User: The target is a 4Fe-4S ferredoxin, or possibly one domain of it: MGEAWLWSTWVKAGRLRNADVAIVAACLPFVNPKLYQEITRNKVVLLACPEREHSALYGKIASMIRSSRPRSITVVSIDGSPHCALLHASVNEAEYILDEGIPRRHSVVVDGEELREISPNAVRVARYLSIVEELIRKNPEALEELAKHSLEYRNSLARASKGDAPRA

The starting design is an 80-residue minibinder: GELDELYELHKELFESQEEMEKFVSEFFDIIKKALELNGGDRYDAFHMLMDIRDKFPPEMHQHINDVIRLYAEEYNLKNN

In silico complex, binder last:
Amino acid sequence: MGEAWLWSTWVKAGRLRNADVAIVAACLPFVNPKLYQEITRNKVVLLACPEREHSALYGKIASMIRSSRPRSITVVSIDGSPHCALLHASVNEAEYILDEGIPRRHSVVVDGEELREISPNAVRVARYLSIVEELIRKNPEALEELAKHSLEYRNSLARASKGDAPRA
Amino acid sequence: GELDELYELHKELFESQEEMEKFVSEFFDIIKKALELNGGDRYDAFHMLMDIRDKFPPEMHQHINDVIRLYAEEYNLKNN
């Protein structure tokens, strides 16, 4: 209880110095409190929600890294949330801006249940939809996997089949 | 326990621990309703709760965040 939010935390806050910091989607403690407790054990937690906070998170994160010099950063988001992916991208940009890095790990929570580690490259590829499109063309089974997780996609398939009238 | 800890964190917002506990009980009903309105989806319910929280004075926001957390922890223990 009483965890600070990333945007409202002073970048020079003493508790960040040499700390293992977890930047975590603000909804995760409500979505899966058990997993949240496991992820955040022995870490300084900063909650973040890009939907409800300033979009310039990368500048805040870069300033925090330079000012407080945390020992490591763990980033955890909800998989499939379009805004939550920005947490990962913001850490990538912060490292790029600083031209130096600190130890960091990125994970997503799949279906609210499963923690899965991802590389920073997954986030980089996702920014380049032309590359994603080619990957989908080469691996069409990815859409079958998407259908297991995305209600929006499943609904789009239902609308398409209702609208598919024979042309002849 | 956890209510005592919550009171120690936020006691300047309330005249007594009894007043705080009444607010907590009432807000738990709001959380249950948010879950019902969203078909049990905790992600969507959380965002509805944030919209509700934003209508309270800013000094109440951290207390409400902690109440939501307490509910989620109690709910998780019930399901174990």

Where does it sit?

Advisor: It covers the target's N-terminus, the stretch from Ala26 to Pro33, a loop bearing Glu51 and Arg52, and a patch at Ile78 and Ser81. All structures and binding effects here are computed, not measured. Each round is compared with the baseline, the best design so far, and edits carry forward only if they improve on it.

User: What does Asp66Glu/Arg69Met do?

Advisor: Binder Asp66 touches target Met1 and hydrogen-bonds to the Gly2 backbone, while Arg69 forms a salt bridge with target Glu3 and rests against Pro29 and Tyr36. The pair scores level with the baseline. Glu66 adds a hydrogen bond to the Glu3 backbone, Met69 keeps arginine's neighbours, and binder Asn65 reaches target Trp5. These gains may offset the lost salt bridge.

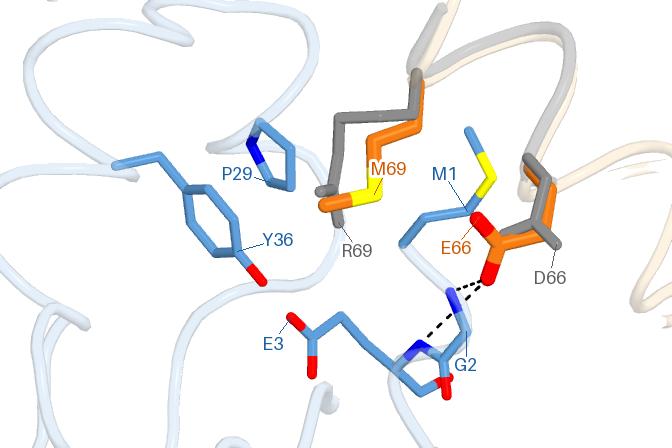
Asp66Glu/Arg69Met, with old side chains gray, new ones orange, and target Met1, Gly2, Glu3, Pro29 and Tyr36 blue. Dashes in these pictures mark polar contacts in a single prediction; only those that persist from model to model count as bonds in the text.

User: And Asp54Leu?

Advisor: Binder Asp54 makes a salt bridge with target Arg52. The edit is predicted to be harmful, and the binder cannot be placed reliably. Leucine has no charge to offer the arginine, a likely cause.

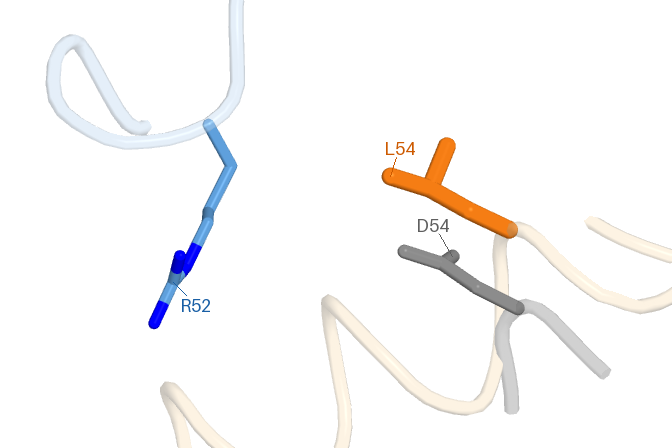
Asp54Leu beside target Arg52.

User: What about Arg42Gln?

Advisor: Binder Arg42 lies against target Phe30 and Val31, hydrogen-bonding to the latter's backbone. This variant underperforms in silico. Its position is uncertain, but the shorter glutamine may fail to reach that backbone.

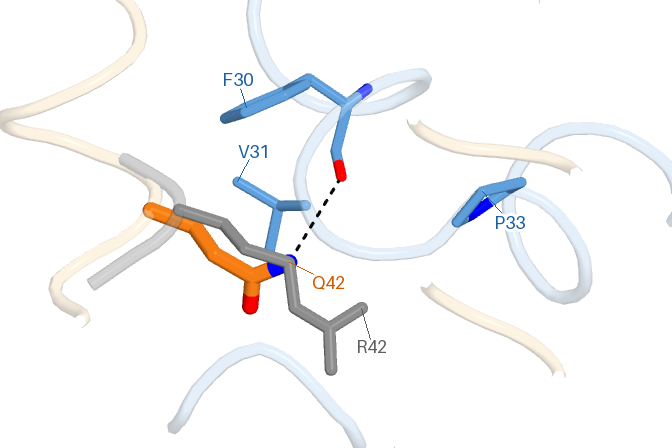
Arg42Gln with target Phe30, Val31 and Pro33.

User: How does Asp54Ile fare?

Advisor: This again replaces the aspartate paired with target Arg52. It scores below the baseline, with no dependable arrangement of the complex. Two hydrophobic replacements now agree, suggesting that the negative charge matters.

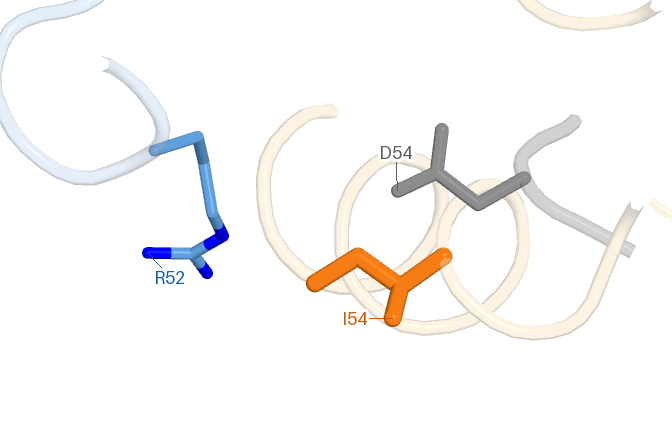
Asp54Ile beside target Arg52.

User: What happens with Ala72Lys/Asn76Gly?

Advisor: Binder Ala72 touches target Phe30, and Asn76 touches target Pro33. Together the edits are predicted to be severely damaging, leaving no convincing placement. Lysine may put a charge against the aromatic ring, and glycine may loosen the helix, but their effects cannot be separated.

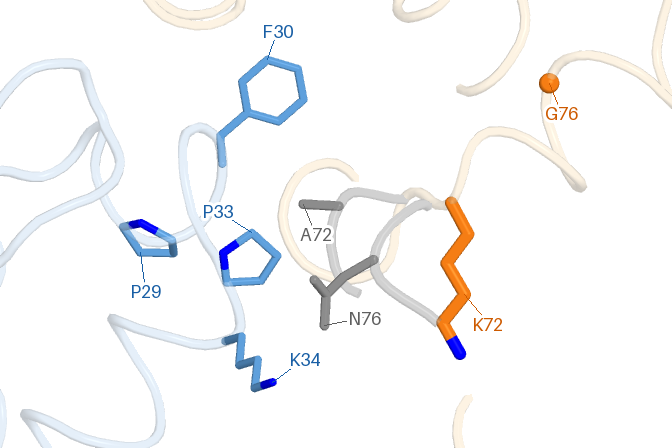
Ala72Lys/Asn76Gly laid onto the earlier design's pose, with target Pro29, Phe30, Pro33 and Lys34.

User: And Tyr71Trp?

Advisor: Binder Tyr71 only grazes target Phe30. The swap is predicted to be harmless but brings no gain, so it is not kept. Tryptophan settles against Phe30 and binder Met50 meets target Trp5, so extra contact need not mean improvement.

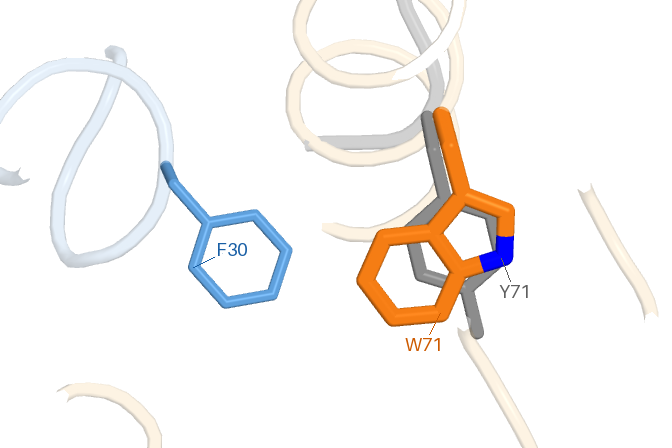
Tyr71Trp near target Phe30.

User: What does Leu35Phe do?

Advisor: Binder Leu35, in the second helix, sits against target Phe30. The variant scores far below the baseline. No trustworthy complex emerges; perhaps the larger, rigid ring crowds the space that Phe30 occupies.

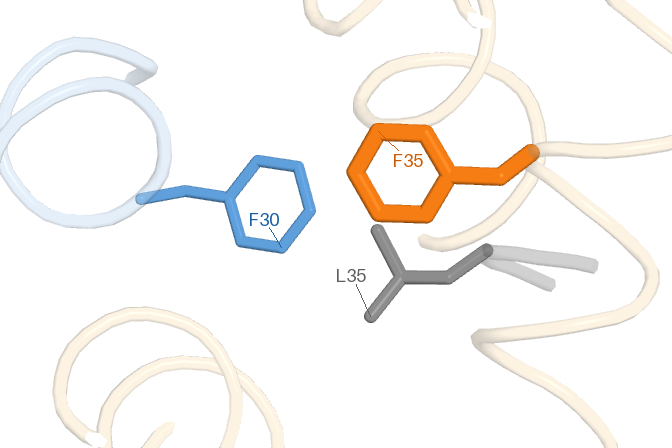
Leu35Phe next to target Phe30.

User: How about Phe46Trp/Ala72Leu?

Advisor: Binder Phe46 contacts target Ala26, Cys27 and Phe30, and Ala72 also meets Phe30. The combination is predicted to be tolerated, leaving the baseline unchanged. Trp46 additionally reaches target Trp5, Cys49 and Arg52, and Leu72 adds Pro29, while binder Arg69 loses target Tyr36. There seems to be room for larger hydrophobic groups here, without net benefit.

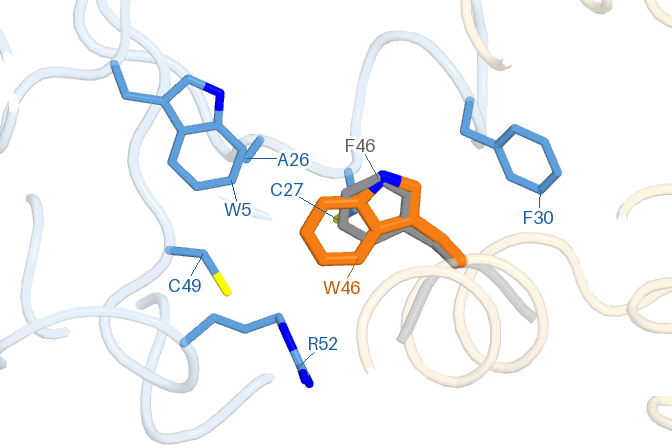
Phe46Trp among target Trp5, Ala26, Cys27, Phe30, Cys49 and Arg52.

User: What comes of Arg42Met?

Advisor: This removes the arginine that lies along target Phe30 and bonds to the Val31 backbone. The edit is predicted to be damaging, and the binding geometry is unresolved. Methionine is long and flexible, but its side chain cannot donate a hydrogen bond. Taken with glutamine, this suggests the position needs both reach and a donor.

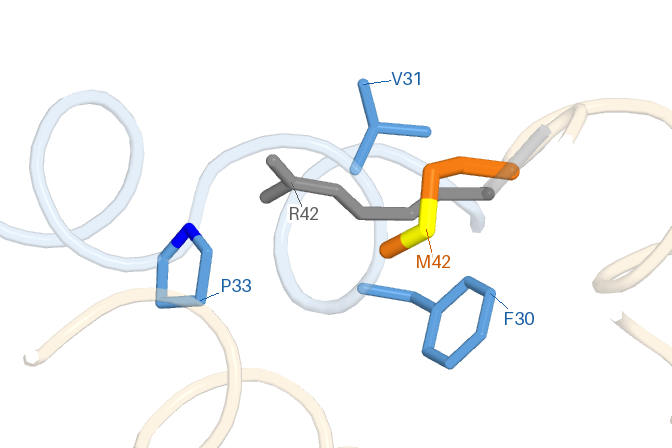
Arg42Met with target Phe30, Val31 and Pro33.

User: And the round with Arg42Met/Phe46Tyr?

Advisor: Binder Arg42 contacts target Phe30 and Val31, while Phe46 covers target Ala26, Cys27 and Phe30. In silico the pair underperforms, with no clear placement. Arg42Met alone does likewise, so tyrosine offers no rescue, though its own effect is unknown.

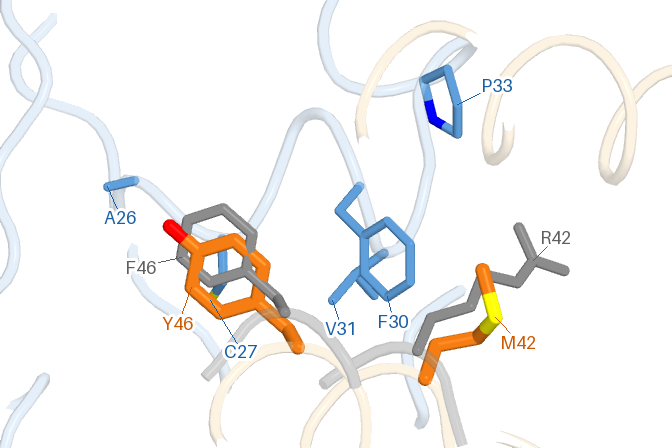
Arg42Met/Phe46Tyr with target Ala26, Cys27, Phe30, Val31 and Pro33.

User: What about Glu2Asp/Gln62Met?

Advisor: Binder Glu2 brushes target Met1, and Gln62 skims target Gly2, Glu3 and Trp5. The result scores about even with the baseline, which stays. Both new residues remain marginal at the interface, probably explaining the lack of change, although binder Glu5 now meets target Met1.

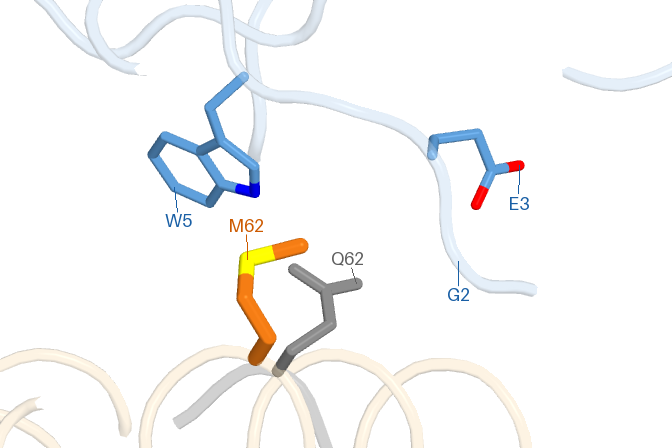
Gln62Met near target Gly2, Glu3 and Trp5.

User: How does Arg53Tyr turn out?

Advisor: Binder Arg53 lies close to target Arg52, another positive charge. Replacing it is predicted to be harmful, and the modelled complex becomes uncertain. Removing a repulsion would be expected to help, so the contacts do not explain this.

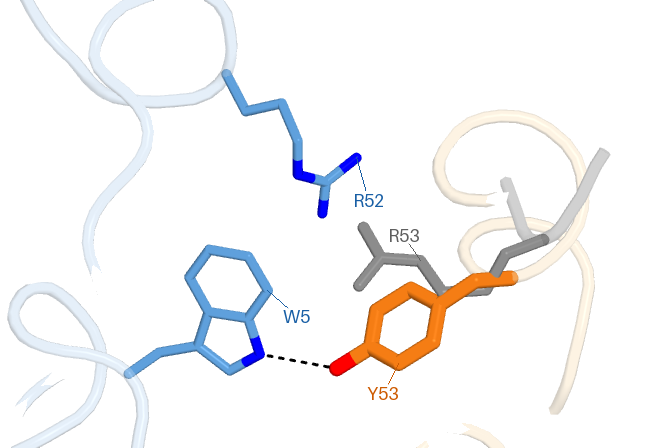
Arg53Tyr with target Trp5 and Arg52.

User: And Arg69Ile?

Advisor: Binder Arg69 pairs with target Glu3 and leans on Pro29 and Tyr36. This variant outperforms the baseline in silico and takes its place. Ile69 retains only Pro29, while binder Asn65 gains target Trp5. A compact, branched hydrophobic group may suit the proline ring better than a long flexible one. The earlier round containing Met69 also gains the Trp5 contact without improving, so that contact alone is an unlikely explanation.

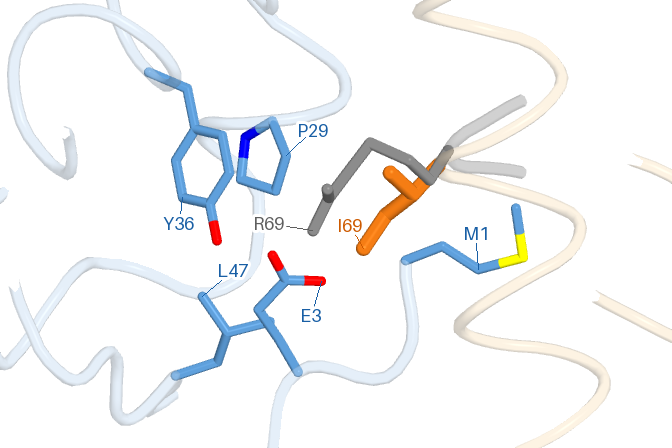
Arg69Ile with target Met1, Glu3, Pro29, Tyr36 and Leu47.

User: What does Arg53Val do on this baseline?

Advisor: Binder Arg53 now makes only glancing contact with target Trp5 and Arg52. The variant scores far below the baseline. Valine still grazes Arg52, but that target residue loses its salt bridge to binder Asp51 and its backbone hydrogen bond with binder His47. Given the tyrosine result too, Arg53 may indirectly support these neighbouring interactions.

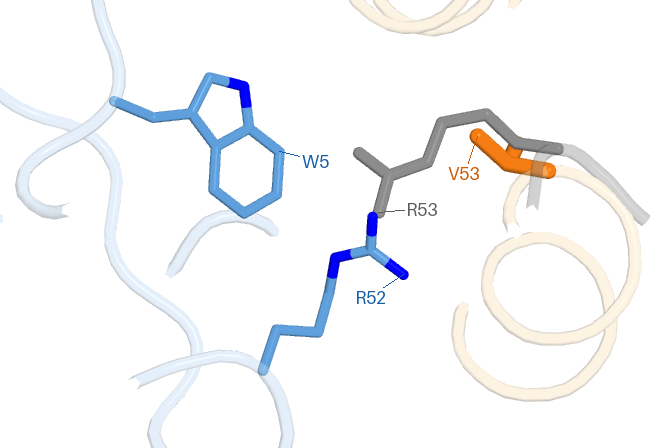
Arg53Val with target Trp5 and Arg52.

User: How about Asp44Ala/Asn76Leu?

Advisor: Neither binder residue touches the target consistently in the current baseline. The pair is predicted to be highly advantageous and is carried forward. Leu76 rests on target Phe30, and binder Leu77 gains target Pro33 and Lys34, while Ala44 has no lasting contact. Broader hydrophobic coverage is a plausible reason, but alanine could also stabilize its helix, and neither edit is tried alone.

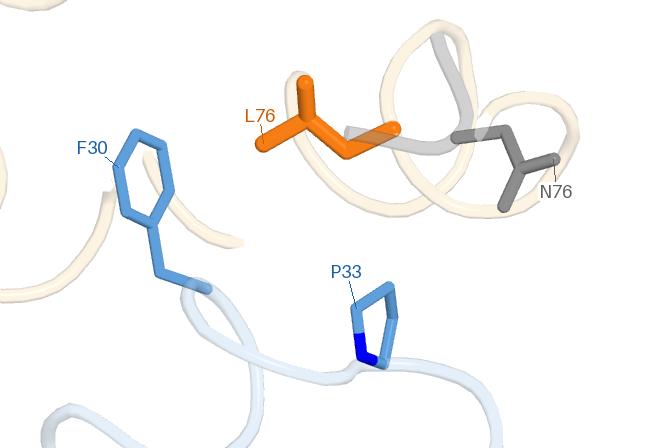
Asn76Leu with target Phe30 and Pro33.

User: And Arg42Leu/Tyr43Ala?

Advisor: Binder Arg42 still engages target Phe30 and Val31, while Tyr43 touches target Cys27, Ile78 and Ser81, hydrogen-bonding to the serine. The variant underperforms badly in silico and has no reliable placement. Losing both side chains' hydrogen bonds and the aromatic surface probably contributes, though tyrosine's share is not isolated.

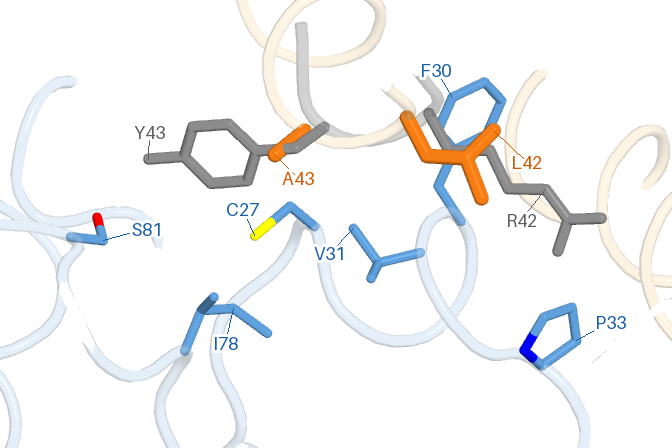
Arg42Leu/Tyr43Ala with target Cys27, Phe30, Val31, Pro33, Ile78 and Ser81.

User: Which design is best overall?

Advisor: The one carrying Asp44Ala/Arg69Ile/Asn76Leu scores far above the start and has a confidently predicted interface. Its sequence is: GELDELYELHKELFESQEEMEKFVSEFFDIIKKALELNGGDRYAAFHMLMDIRDKFPPEMHQHINDVIILYAEEYLLKNN

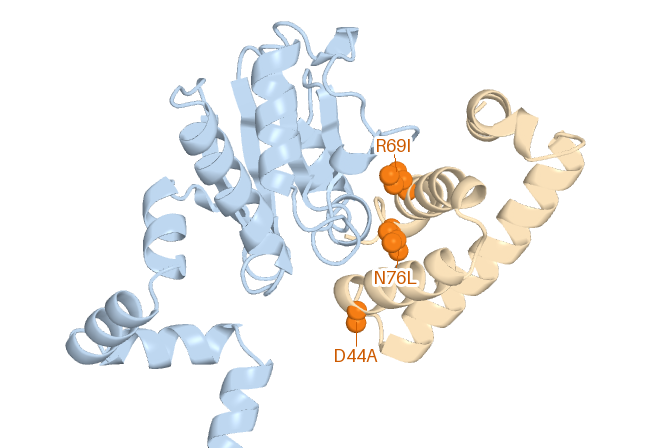
The whole final complex, with the target pale blue, the binder pale orange, and side chains that differ from the start as orange spheres.

User: What does this target want from a binder?

Advisor: The predictions favor a hydrophobic pocket around target Phe30, lined by binder Ile31, Leu35, Phe46, Leu49, Ile68, Ala72 and Leu76, with Ile69 on target Pro29. Around it they favor specific polar partners: binder Arg42 for the target's Val31 backbone, and acidic Asp51 and Asp54 for target Arg52. Binder Tyr43 supplies a ring and hydroxyl by target Ser81, and Arg53 appears worth keeping despite its slight contact.

They disfavor phenylalanine at binder position 35, hydrophobic replacements for Asp54, swapping out Arg42, and lysine at 72 combined with glycine at 76. Larger hydrophobic groups at 71, or at 46 and 72 together, add contacts without improving predicted binding.